# Shaping an antibody Fv against a BcepMu gp16 family protein

The starting design is an antibody Fv that sits on the helices and adjoining loops of a phage-associated protein of the BcepMu gp16 family, from Gammaproteobacteria. All structures and binding effects here are model predictions, and experiments might show otherwise.

Target sequence: MNKRQIQARLIERGSNFRQFALGAGYEPRTVTQAVSRWAGKKELPRGRLTYKILRDLSVAIGGEVTPGILGNVE

Starting design: VH: EVQLVQSGAEVKKPGESLKISCKGSGYTFTNYDIGWVRQMPGKGLEWMGIIYISTSVTRYSPSFQGQVTISADKSITTAYLQWSSLKASDTAMYYCARQPFRDETDGADLWGQGTLVTVSS VL: DIVMTQTPLSSPVTLGQPASISCRSSQSLVNLDGKNMLSWLQQRPGQPPRLLIYEASNRFSGVPDRFSGSGAGTDFTLKISRVEAEDVGVYYCMQNVEGPDTFGGGTKVEIK

Structure prediction before any mutation:
Amino acid sequence: MNKRQIQARLIERGSNFRQFALGAGYEPRTVTQAVSRWAGKKELPRGRLTYKILRDLSVAIGGEVTPGILGNVE
Amino acid sequence: EVQLVQSGAEVKKPGESLKISCKGSGYTFTNYDIGWVRQMPGKGLEWMGIIYISTSVTRYSPSFQGQVTISADKSITTAYLQWSSLKASDTAMYYCARQPFRDETDGADLWGQGTLVTVSS
Amino acid sequence: DIVMTQTPLSSPVTLGQPASISCRSSQSLVNLDGKNMLSWLQQRPGQPPRLLIYEASNRFSGVPDRFSGSGAGTDFTLKISRVEAEDVGVYYCMQNVEGPDTFGGGTKVEIK
Repeated sequence: MNKRQIQARLIERGSNFRQFALGAGYEPRTVTQAVSRWAGKKELPRGRLTYKILRDLSVAIGGEVTPGILGNVE
Repeated sequence: EVQLVQSGAEVKKPGESLKISCKGSGYTFTNYDIGWVRQMPGKGLEWMGIIYISTSVTRYSPSFQGQVTISADKSITTAYLQWSSLKASDTAMYYCARQPFRDETDGADLWGQGTLVTVSS
Repeated sequence: DIVMTQTPLSSPVTLGQPASISCRSSQSLVNLDGKNMLSWLQQRPGQPPRLLIYEASNRFSGVPDRFSGSGAGTDFTLKISRVEAEDVGVYYCMQNVEGPDTFGGGTKVEIK
């Protein structure tokens, strides 16, 4: 899922990256950096903080930011 | 109280299968990950792998990839470590440890008591 | 994987004297939040490991203040200001900046 798609799903839910970050206990800049680096990637991040952010974000938007992050692997 | 309780010691022969357990209690199981750690006799600690409980996604350290299976059953708050065919070199103490997934404390903050596995040749 | 190197391997210490343990990583342990994701664990004889220090310098709940952690990036230190008999055991550093986590080789602290 690319960054525009993620942002659109947050907007549909009355949110944005900053509101997601603060609500989940993350620094807003860290969330936007993780999304910018990993949106559209085909593999899971190795970094634990990045993994936690993308997993929580995927739950919040109802879709996988990166394939397999919610356990939805073929 | 908050604890991880592991299954009891095992004495096995090479080629046998084994599944050991780690039951978490007193906390919300899905808010944490469970890692498995090997300690060979007289040696240090080695991470074998981790299961992200909320998603059931597993990640293995390279030397353990394909050697063991890590799994969990969320309904009984239990993680598992499993071998399909034990080797004498699998003789070790095995610990489970939880790591926070959503909490501010980062690190292995709760450890099981250990399961001694002895594989006699 | 990130390699963690501890020194010394063994640290015999006179009761009441300080001990210092070093941990060096092959890569920076700084995460996206700028935190140093380095933990110190203690394993007393016959016991499972327990957490002492997380994020390089934060004492875990219930850990005496004679234990302190310092360092950043790739170089970290655990200090015990005054070693007590109950501090005998093996100490490990561990990184949790990227999975799977990795440990240092351990440092045995004993009373001489």

Binder residues carry H: or L: for the heavy or light chain, and target residues have no prefix. Numbering is sequential along each chain.

In CDR-L3, L:Val97 and L:Gly99 pair their backbones with those of Arg48 and Arg46, while L:Glu98 and the framework's L:Asp1 form salt bridges with Arg46. CDR-L1 rests on Thr30, Ala34 and Leu49. CDR-H2 meets Leu44, Pro45, Tyr51, Arg55 and Leu70, and CDR-H3 reaches Arg48, Lys52 and Arg55. Each trial edits the best design so far, called the parent.

## 1. H:Pro100Asp/L:Leu32Ser

In which direction, if any, does H:Pro100Asp/L:Leu32Ser move binding? Downward: predicted binding deteriorates, and the start remains the parent.

H:Pro100 in CDR-H3 only grazes Arg48 and Lys52, while L:Leu32 in CDR-L1 lies against Thr30 and Ala34. A small, polar serine may give up that packing, but the variant cannot be placed reliably on the target, so the cause stays open.

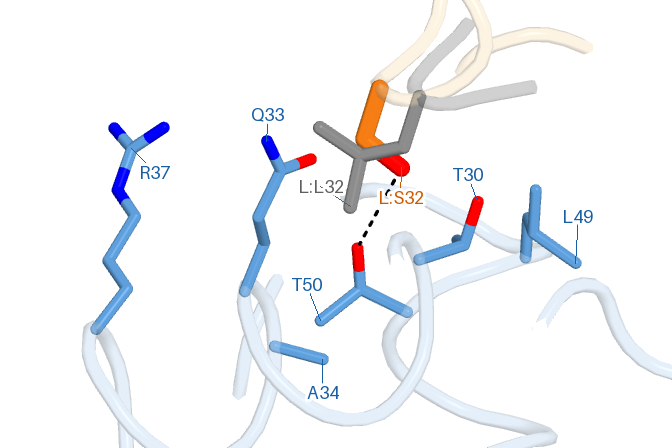
L:Leu32Ser near Thr30 and Ala34, with the old side chain gray, the new one orange and target residues blue. Dashes in these pictures mark polar contacts in a single prediction; the text follows the consensus of the predictions, so the two can differ.

## 2. H:Gln99Glu/L:Gly99Ile

Is H:Gln99Glu/L:Gly99Ile favourable or unfavourable for binding? Strongly favourable in the prediction, and both edits carry forward.

In CDR-H3, glutamate turns a hydrogen bond with Arg48 into a salt bridge. In CDR-L3, isoleucine keeps the backbone pairing with Arg46, adds a hydrogen bond from its backbone to that residue, and lies against Arg46 and Arg48. Arginine offers both a charged tip and a hydrocarbon stem, so either edit could help, and their shares cannot be separated.

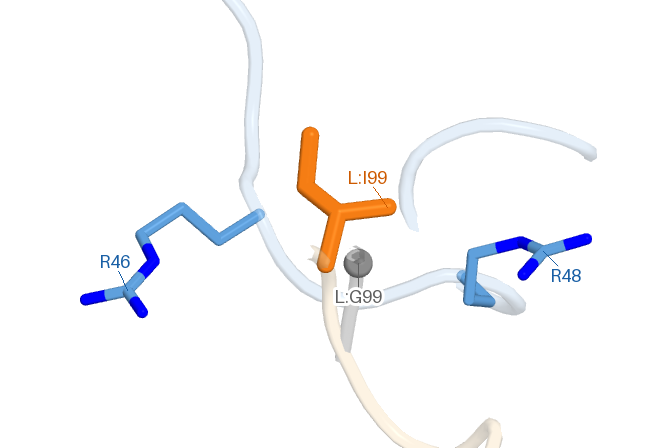
L:Gly99Ile beside Arg46 and Arg48.

## 3. L:Asp101Gln

Does binding get worse or better with L:Asp101Gln? Better, the model suggests, and this variant becomes the parent.

This CDR-L3 residue trades a salt bridge with Arg48 for simple packing, and L:Asn96 gains a backbone hydrogen bond to the same arginine. With H:Glu99 already pairing with Arg48, another acid nearby may be worth less than a neutral neighbour.

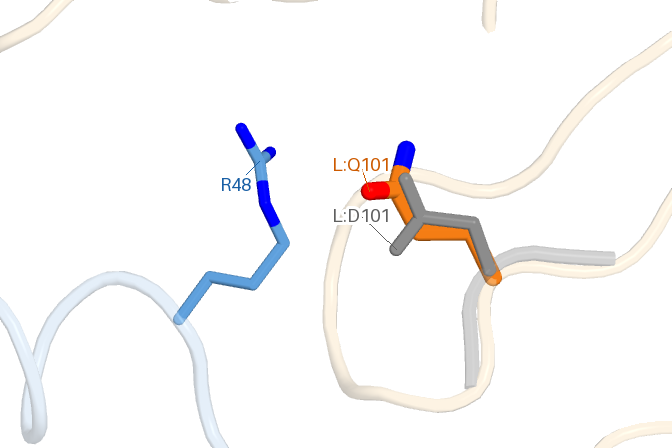
L:Asp101Gln next to Arg48.

## 4. H:Tyr52Ser/L:Glu98Phe

How does H:Tyr52Ser/L:Glu98Phe stack up against the parent? Behind it on predicted binding, so neither edit stays.

H:Tyr52 in CDR-H2 rests on Tyr51, whereas serine touches Arg55 instead. Phenylalanine at L:98 still meets Arg46 but cannot form glutamate's salt bridge. The binder shifts, and L:Asp1 also loses its bridge to Arg46. New contacts, including a bridge from H:Asp33 to Lys52, apparently fail to compensate.

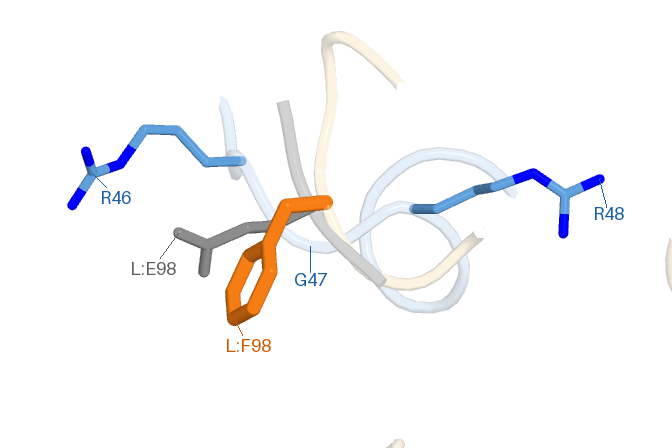
L:Glu98Phe alongside Arg46, Gly47 and Arg48.

## 5. H:Asp33Phe/H:Pro100Asp

Which way does binding go with H:Asp33Phe/H:Pro100Asp? Sharply downward in the model, and the parent stands.

In the parent, H:Asp33 of CDR-H1 forms a salt bridge with Arg55, while phenylalanine merely brushes Arg48. At H:100, a backbone hydrogen bond to Lys52 gives way to a salt bridge, and L:Ile99 loses its packing against Arg46. The new charge pair seems not to cover these losses.

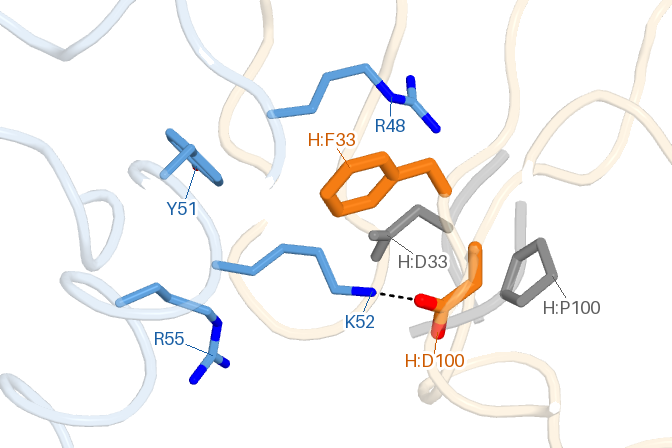
H:Asp33Phe/H:Pro100Asp among Arg48, Tyr51, Lys52 and Arg55.

## 6. L:Asp33Gln

Does L:Asp33Gln favour or disfavour binding? Neither; it looks neutral in the prediction and is not adopted.

The CDR-L1 aspartate hydrogen-bonds to Thr30 and touches Leu49. The longer glutamine bonds to the backbone of Glu27 instead, while staying against Thr30 and Leu49. This looks like an even exchange, suggesting that negative charge is dispensable here.

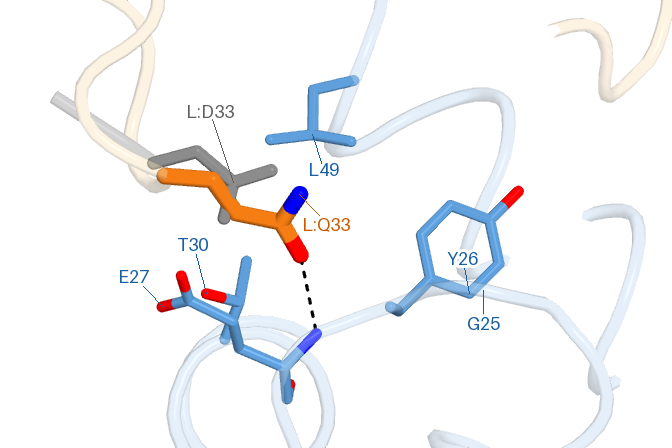
L:Asp33Gln near Glu27, Thr30 and Leu49.

## 7. L:Ile99Tyr

Is binding worse or better with L:Ile99Tyr? It is predicted to be worse, so isoleucine stays.

Tyrosine preserves the backbone pairing with Arg46 but loses the additional hydrogen bond and the packing against that residue. Its ring lies on Arg48 and Tyr51, apparently a poor substitute for a close fit around Arg46.

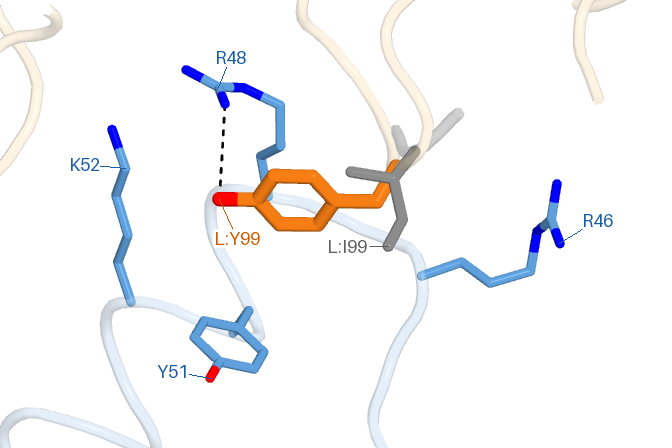
L:Ile99Tyr with Arg46, Arg48 and Tyr51.

## 8. L:Ile99Leu

Where does L:Ile99Leu stand relative to the parent? Behind it on computed binding, and the edit is dropped.

Leucine retains the hydrogen bonds to Arg46 but leans on Arg48 rather than Arg46, and L:Gln101 loses its own contact with Arg48. Since leucine and isoleucine are the same size, shape probably matters: isoleucine branches closer to the backbone.

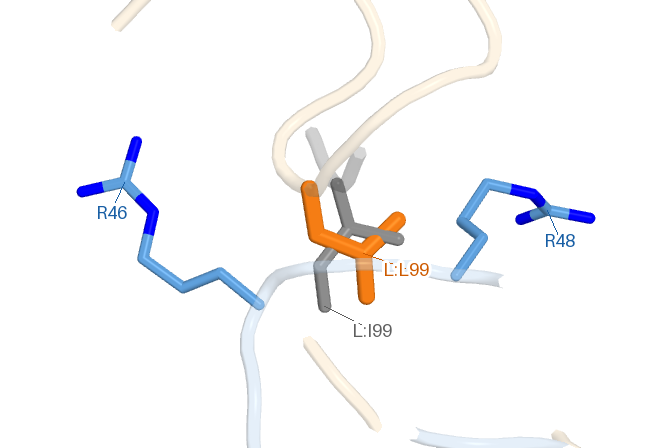
L:Ile99Leu beside Arg46 and Arg48.

## 9. H:Asp33Arg/H:Glu99Gln

In which direction does H:Asp33Arg/H:Glu99Gln take binding? Steeply downward, by prediction, leaving the parent unchanged.

The edits remove the acids that pair with Arg55 and Arg48, and one brings positive charge toward an already positive surface. Lost attraction and added repulsion are plausible causes, though the model finds no dependable placement in which to check them.

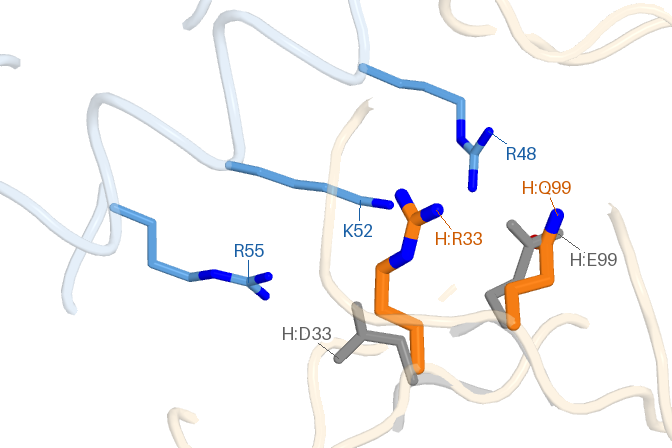
H:Asp33Arg/H:Glu99Gln laid onto the parent's pose, near Arg48, Lys52 and Arg55.

## 10. H:Tyr52Leu/H:Arg59Ile

Is H:Tyr52Leu/H:Arg59Ile a favourable or unfavourable pair? Very unfavourable for modelled binding, and both edits are discarded.

Leucine still touches Tyr51, as tyrosine does. Further along CDR-H2, H:Arg59 lies against Leu44 and hydrogen-bonds to the Pro45 backbone, while the shorter, nonpolar isoleucine does neither. L:Ile99 also loses some contact with Arg46. The missing arginine is a reasonable suspect, but it is not tested alone.

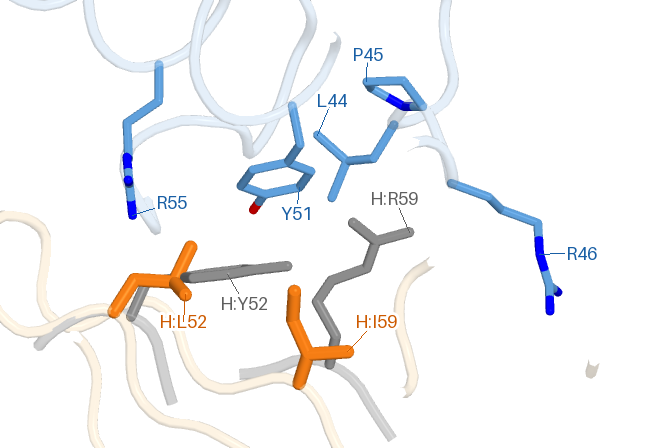
H:Tyr52Leu/H:Arg59Ile near Leu44, Pro45 and Tyr51.

## 11. L:Asp33Arg/L:Gln101Asp

Will binding be worse or better with L:Asp33Arg/L:Gln101Asp? Much worse, the model predicts, so the parent is kept.

Arginine at L:33 touches Leu49 but loses the hydrogen bond to Thr30. Aspartate at L:101 regains its bridge to Arg48, while L:Asn96 loses its bond there and L:Ile99 its packing against Arg46. Undoing trial 3 probably explains part of the fall, and the arginine may add to it.

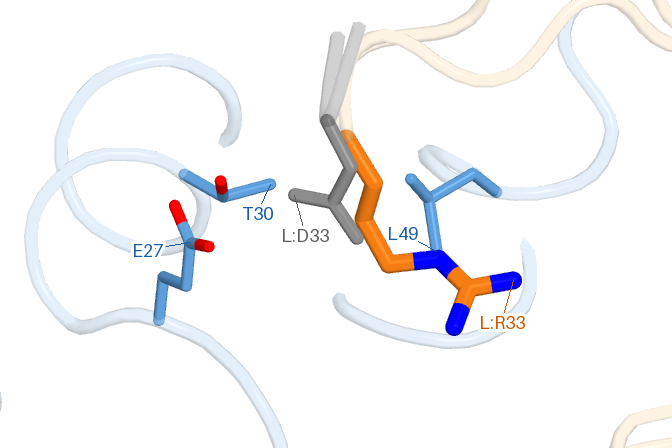
L:Asp33Arg near Glu27, Thr30 and Leu49.

## 12. L:Glu98Gly

How does L:Glu98Gly compare with the parent? It falls far behind on predicted binding and is not retained.

Glutamate lies along Arg46 and pairs with its charge. Glycine has no side chain to do either, and may also loosen the stretch of CDR-L3 that pairs with the target's backbone. This reading rests on the parent, because the variant's position is uncertain.

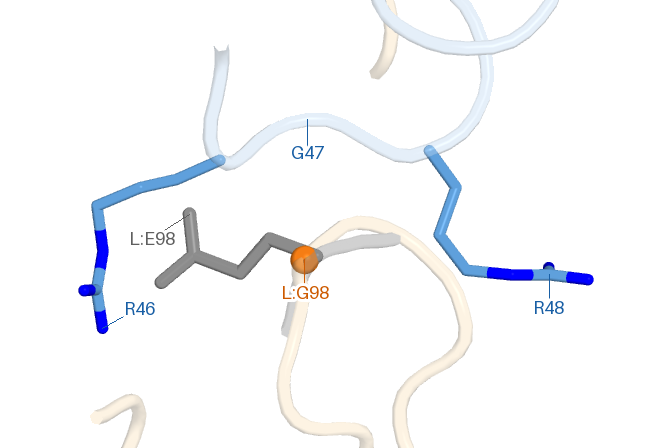
L:Glu98Gly alongside Arg46, Gly47 and Arg48.

## 13. H:Tyr52Asn/H:Thr55Ile

Does H:Tyr52Asn/H:Thr55Ile send binding up or down? Far down in the prediction, so neither edit carries forward.

Position H:52 moves from Tyr51 to Arg55, and H:55 exchanges Arg55 and Leu70 for Val59. Despite some new contacts, backbone hydrogen bonds from L:Asn96 to Arg48 and from L:Ile99 to Arg46 disappear. Changing CDR-H2 seems to disturb the light chain's fit as well.

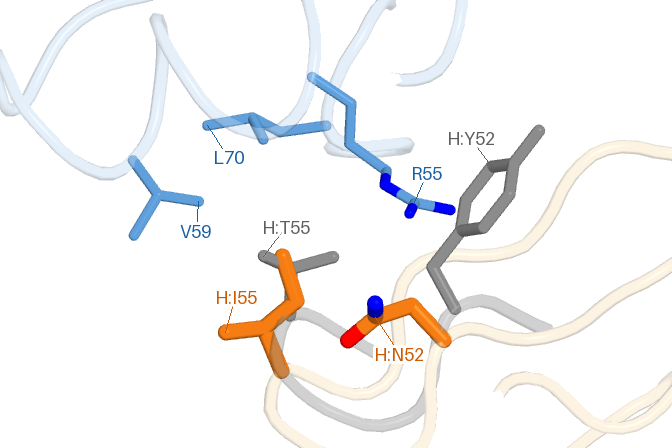
H:Tyr52Asn/H:Thr55Ile near Arg55, Val59 and Leu70, with the parent laid onto the new pose.

## 14. H:Asp33Ile

Is H:Asp33Ile favourable or unfavourable? Unfavourable for computed binding, and aspartate remains.

Isoleucine gives up the salt bridge to Arg55 and scarcely reaches Arg48. H:Ser54 gains a hydrogen bond to Arg55, but L:Asn96 loses its bond to Arg48. This single edit supports a preference for an acid at H:33, consistent with trials 5 and 9.

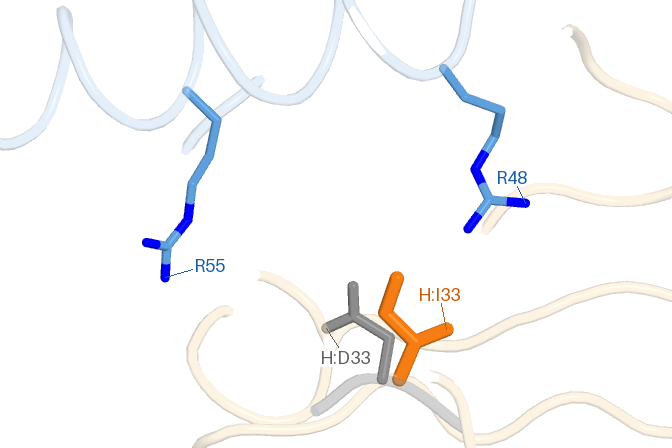
H:Asp33Ile with Arg48 and Arg55.

## 15. H:Tyr52Ser

Does H:Tyr52Ser alone make binding worse or better? Worse, according to the model, so tyrosine stays.

Serine again meets Arg55 rather than Tyr51. H:Thr55 swaps Leu70 for Val59, H:Phe101 leaves Arg55, and L:Asn96 loses its bond to Arg48. Similar CDR-H2 rearrangements in trials 4 and 13 suggest that bulk against Tyr51 keeps this loop in place.

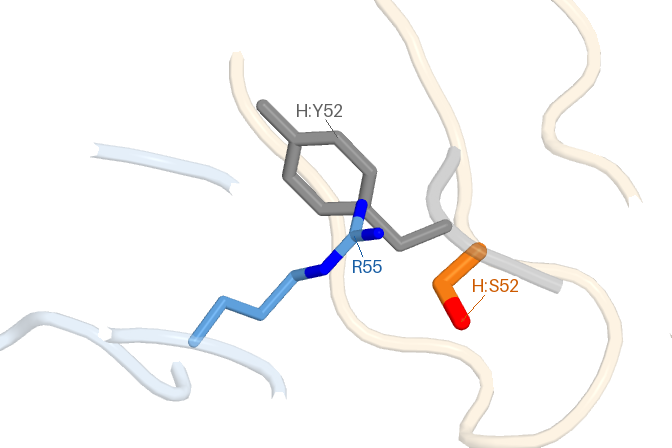
H:Tyr52Ser beside Arg55, with the parent laid onto the new pose.

## 16. H:Val57Asp/L:Asp33Glu

How does H:Val57Asp/L:Asp33Glu measure up to the parent? It trails far behind on predicted binding and is set aside.

H:Val57 in CDR-H2 sits loosely by Tyr51 and the loop from Gly68 to Gly71. Aspartate hydrogen-bonds to Tyr51 and touches Gly71, but the links from H:Asp33 to Arg55, H:Arg59 to Pro45 and L:Asn96 to Arg48 vanish. Glutamate at L:33 also loses the hydrogen bond to Thr30. Charge beside a largely nonpolar loop may be costly, though either edit could be responsible.

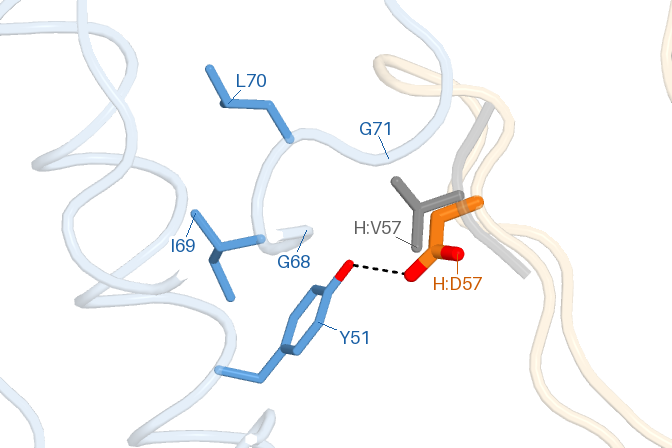
H:Val57Asp near Tyr51, Ile69, Leu70 and Gly71.

## 17. H:Phe101Ser

Which way, if any, does H:Phe101Ser move binding? Upward: predicted binding improves, and the edit is kept.

The CDR-H3 phenylalanine rests against Arg55 and Asp56. Serine instead hydrogen-bonds to Arg55 through both backbone and side chain. H:Glu99 gains a salt bridge to Lys52, although H:Thr55 loses touch with Leu70. A small polar residue appears to suit this charged patch better than the ring.

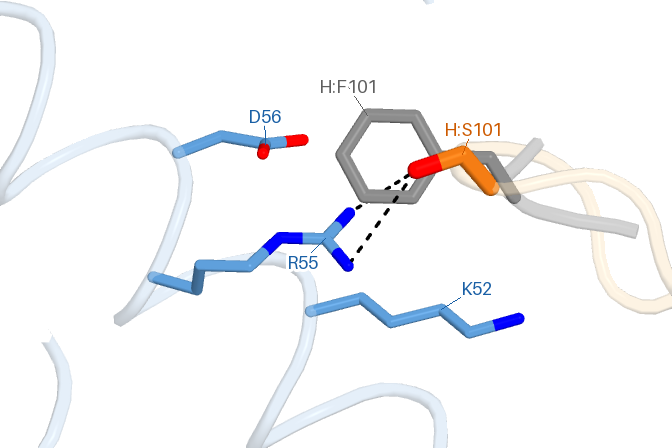
H:Phe101Ser with Lys52, Arg55 and Asp56.

## The design and its target

The best design overall carries H:Gln99Glu/H:Phe101Ser/L:Gly99Ile/L:Asp101Gln. It is predicted to bind far better than the start, with a confidently modelled interface.

Final design: VH: EVQLVQSGAEVKKPGESLKISCKGSGYTFTNYDIGWVRQMPGKGLEWMGIIYISTSVTRYSPSFQGQVTISADKSITTAYLQWSSLKASDTAMYYCAREPSRDETDGADLWGQGTLVTVSS VL: DIVMTQTPLSSPVTLGQPASISCRSSQSLVNLDGKNMLSWLQQRPGQPPRLLIYEASNRFSGVPDRFSGSGAGTDFTLKISRVEAEDVGVYYCMQNVEIPQTFGGGTKVEIK

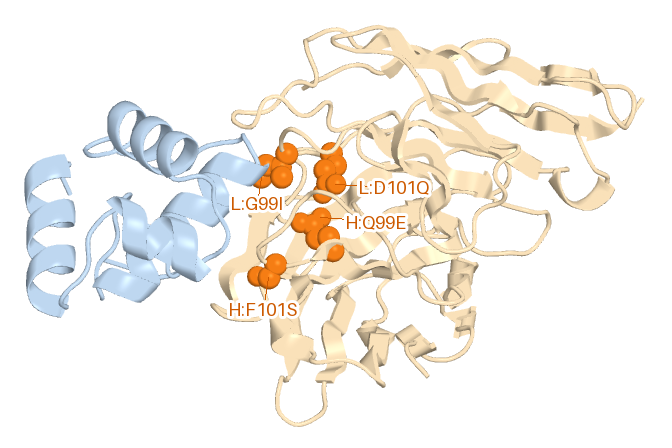
The whole final complex, with the target pale blue, the binder pale orange and side chains that differ from the start as orange spheres.

The predictions favour a binder organised around Arg46, Arg48, Lys52 and Arg55. They favour acids at L:98 for Arg46 and H:33 for Arg55, and probably at H:99 for Arg48 and Lys52, though that position only changes alongside others. Nearby they prefer neutral residues: glutamine at L:101, a small hydrogen-bonding serine at H:101, and isoleucine at L:99, where CDR-L3 pairs with the target's backbone.

In CDR-H2 they favour tyrosine at H:52 against Tyr51 and, less certainly, arginine at H:59 and valine at H:57. Position L:33 accepts aspartate or glutamine. The modelled results argue against removing the paired acids, putting a small polar residue at H:52, replacing L:Ile99 with leucine or tyrosine, and adding acids merely because the target's surface is positive.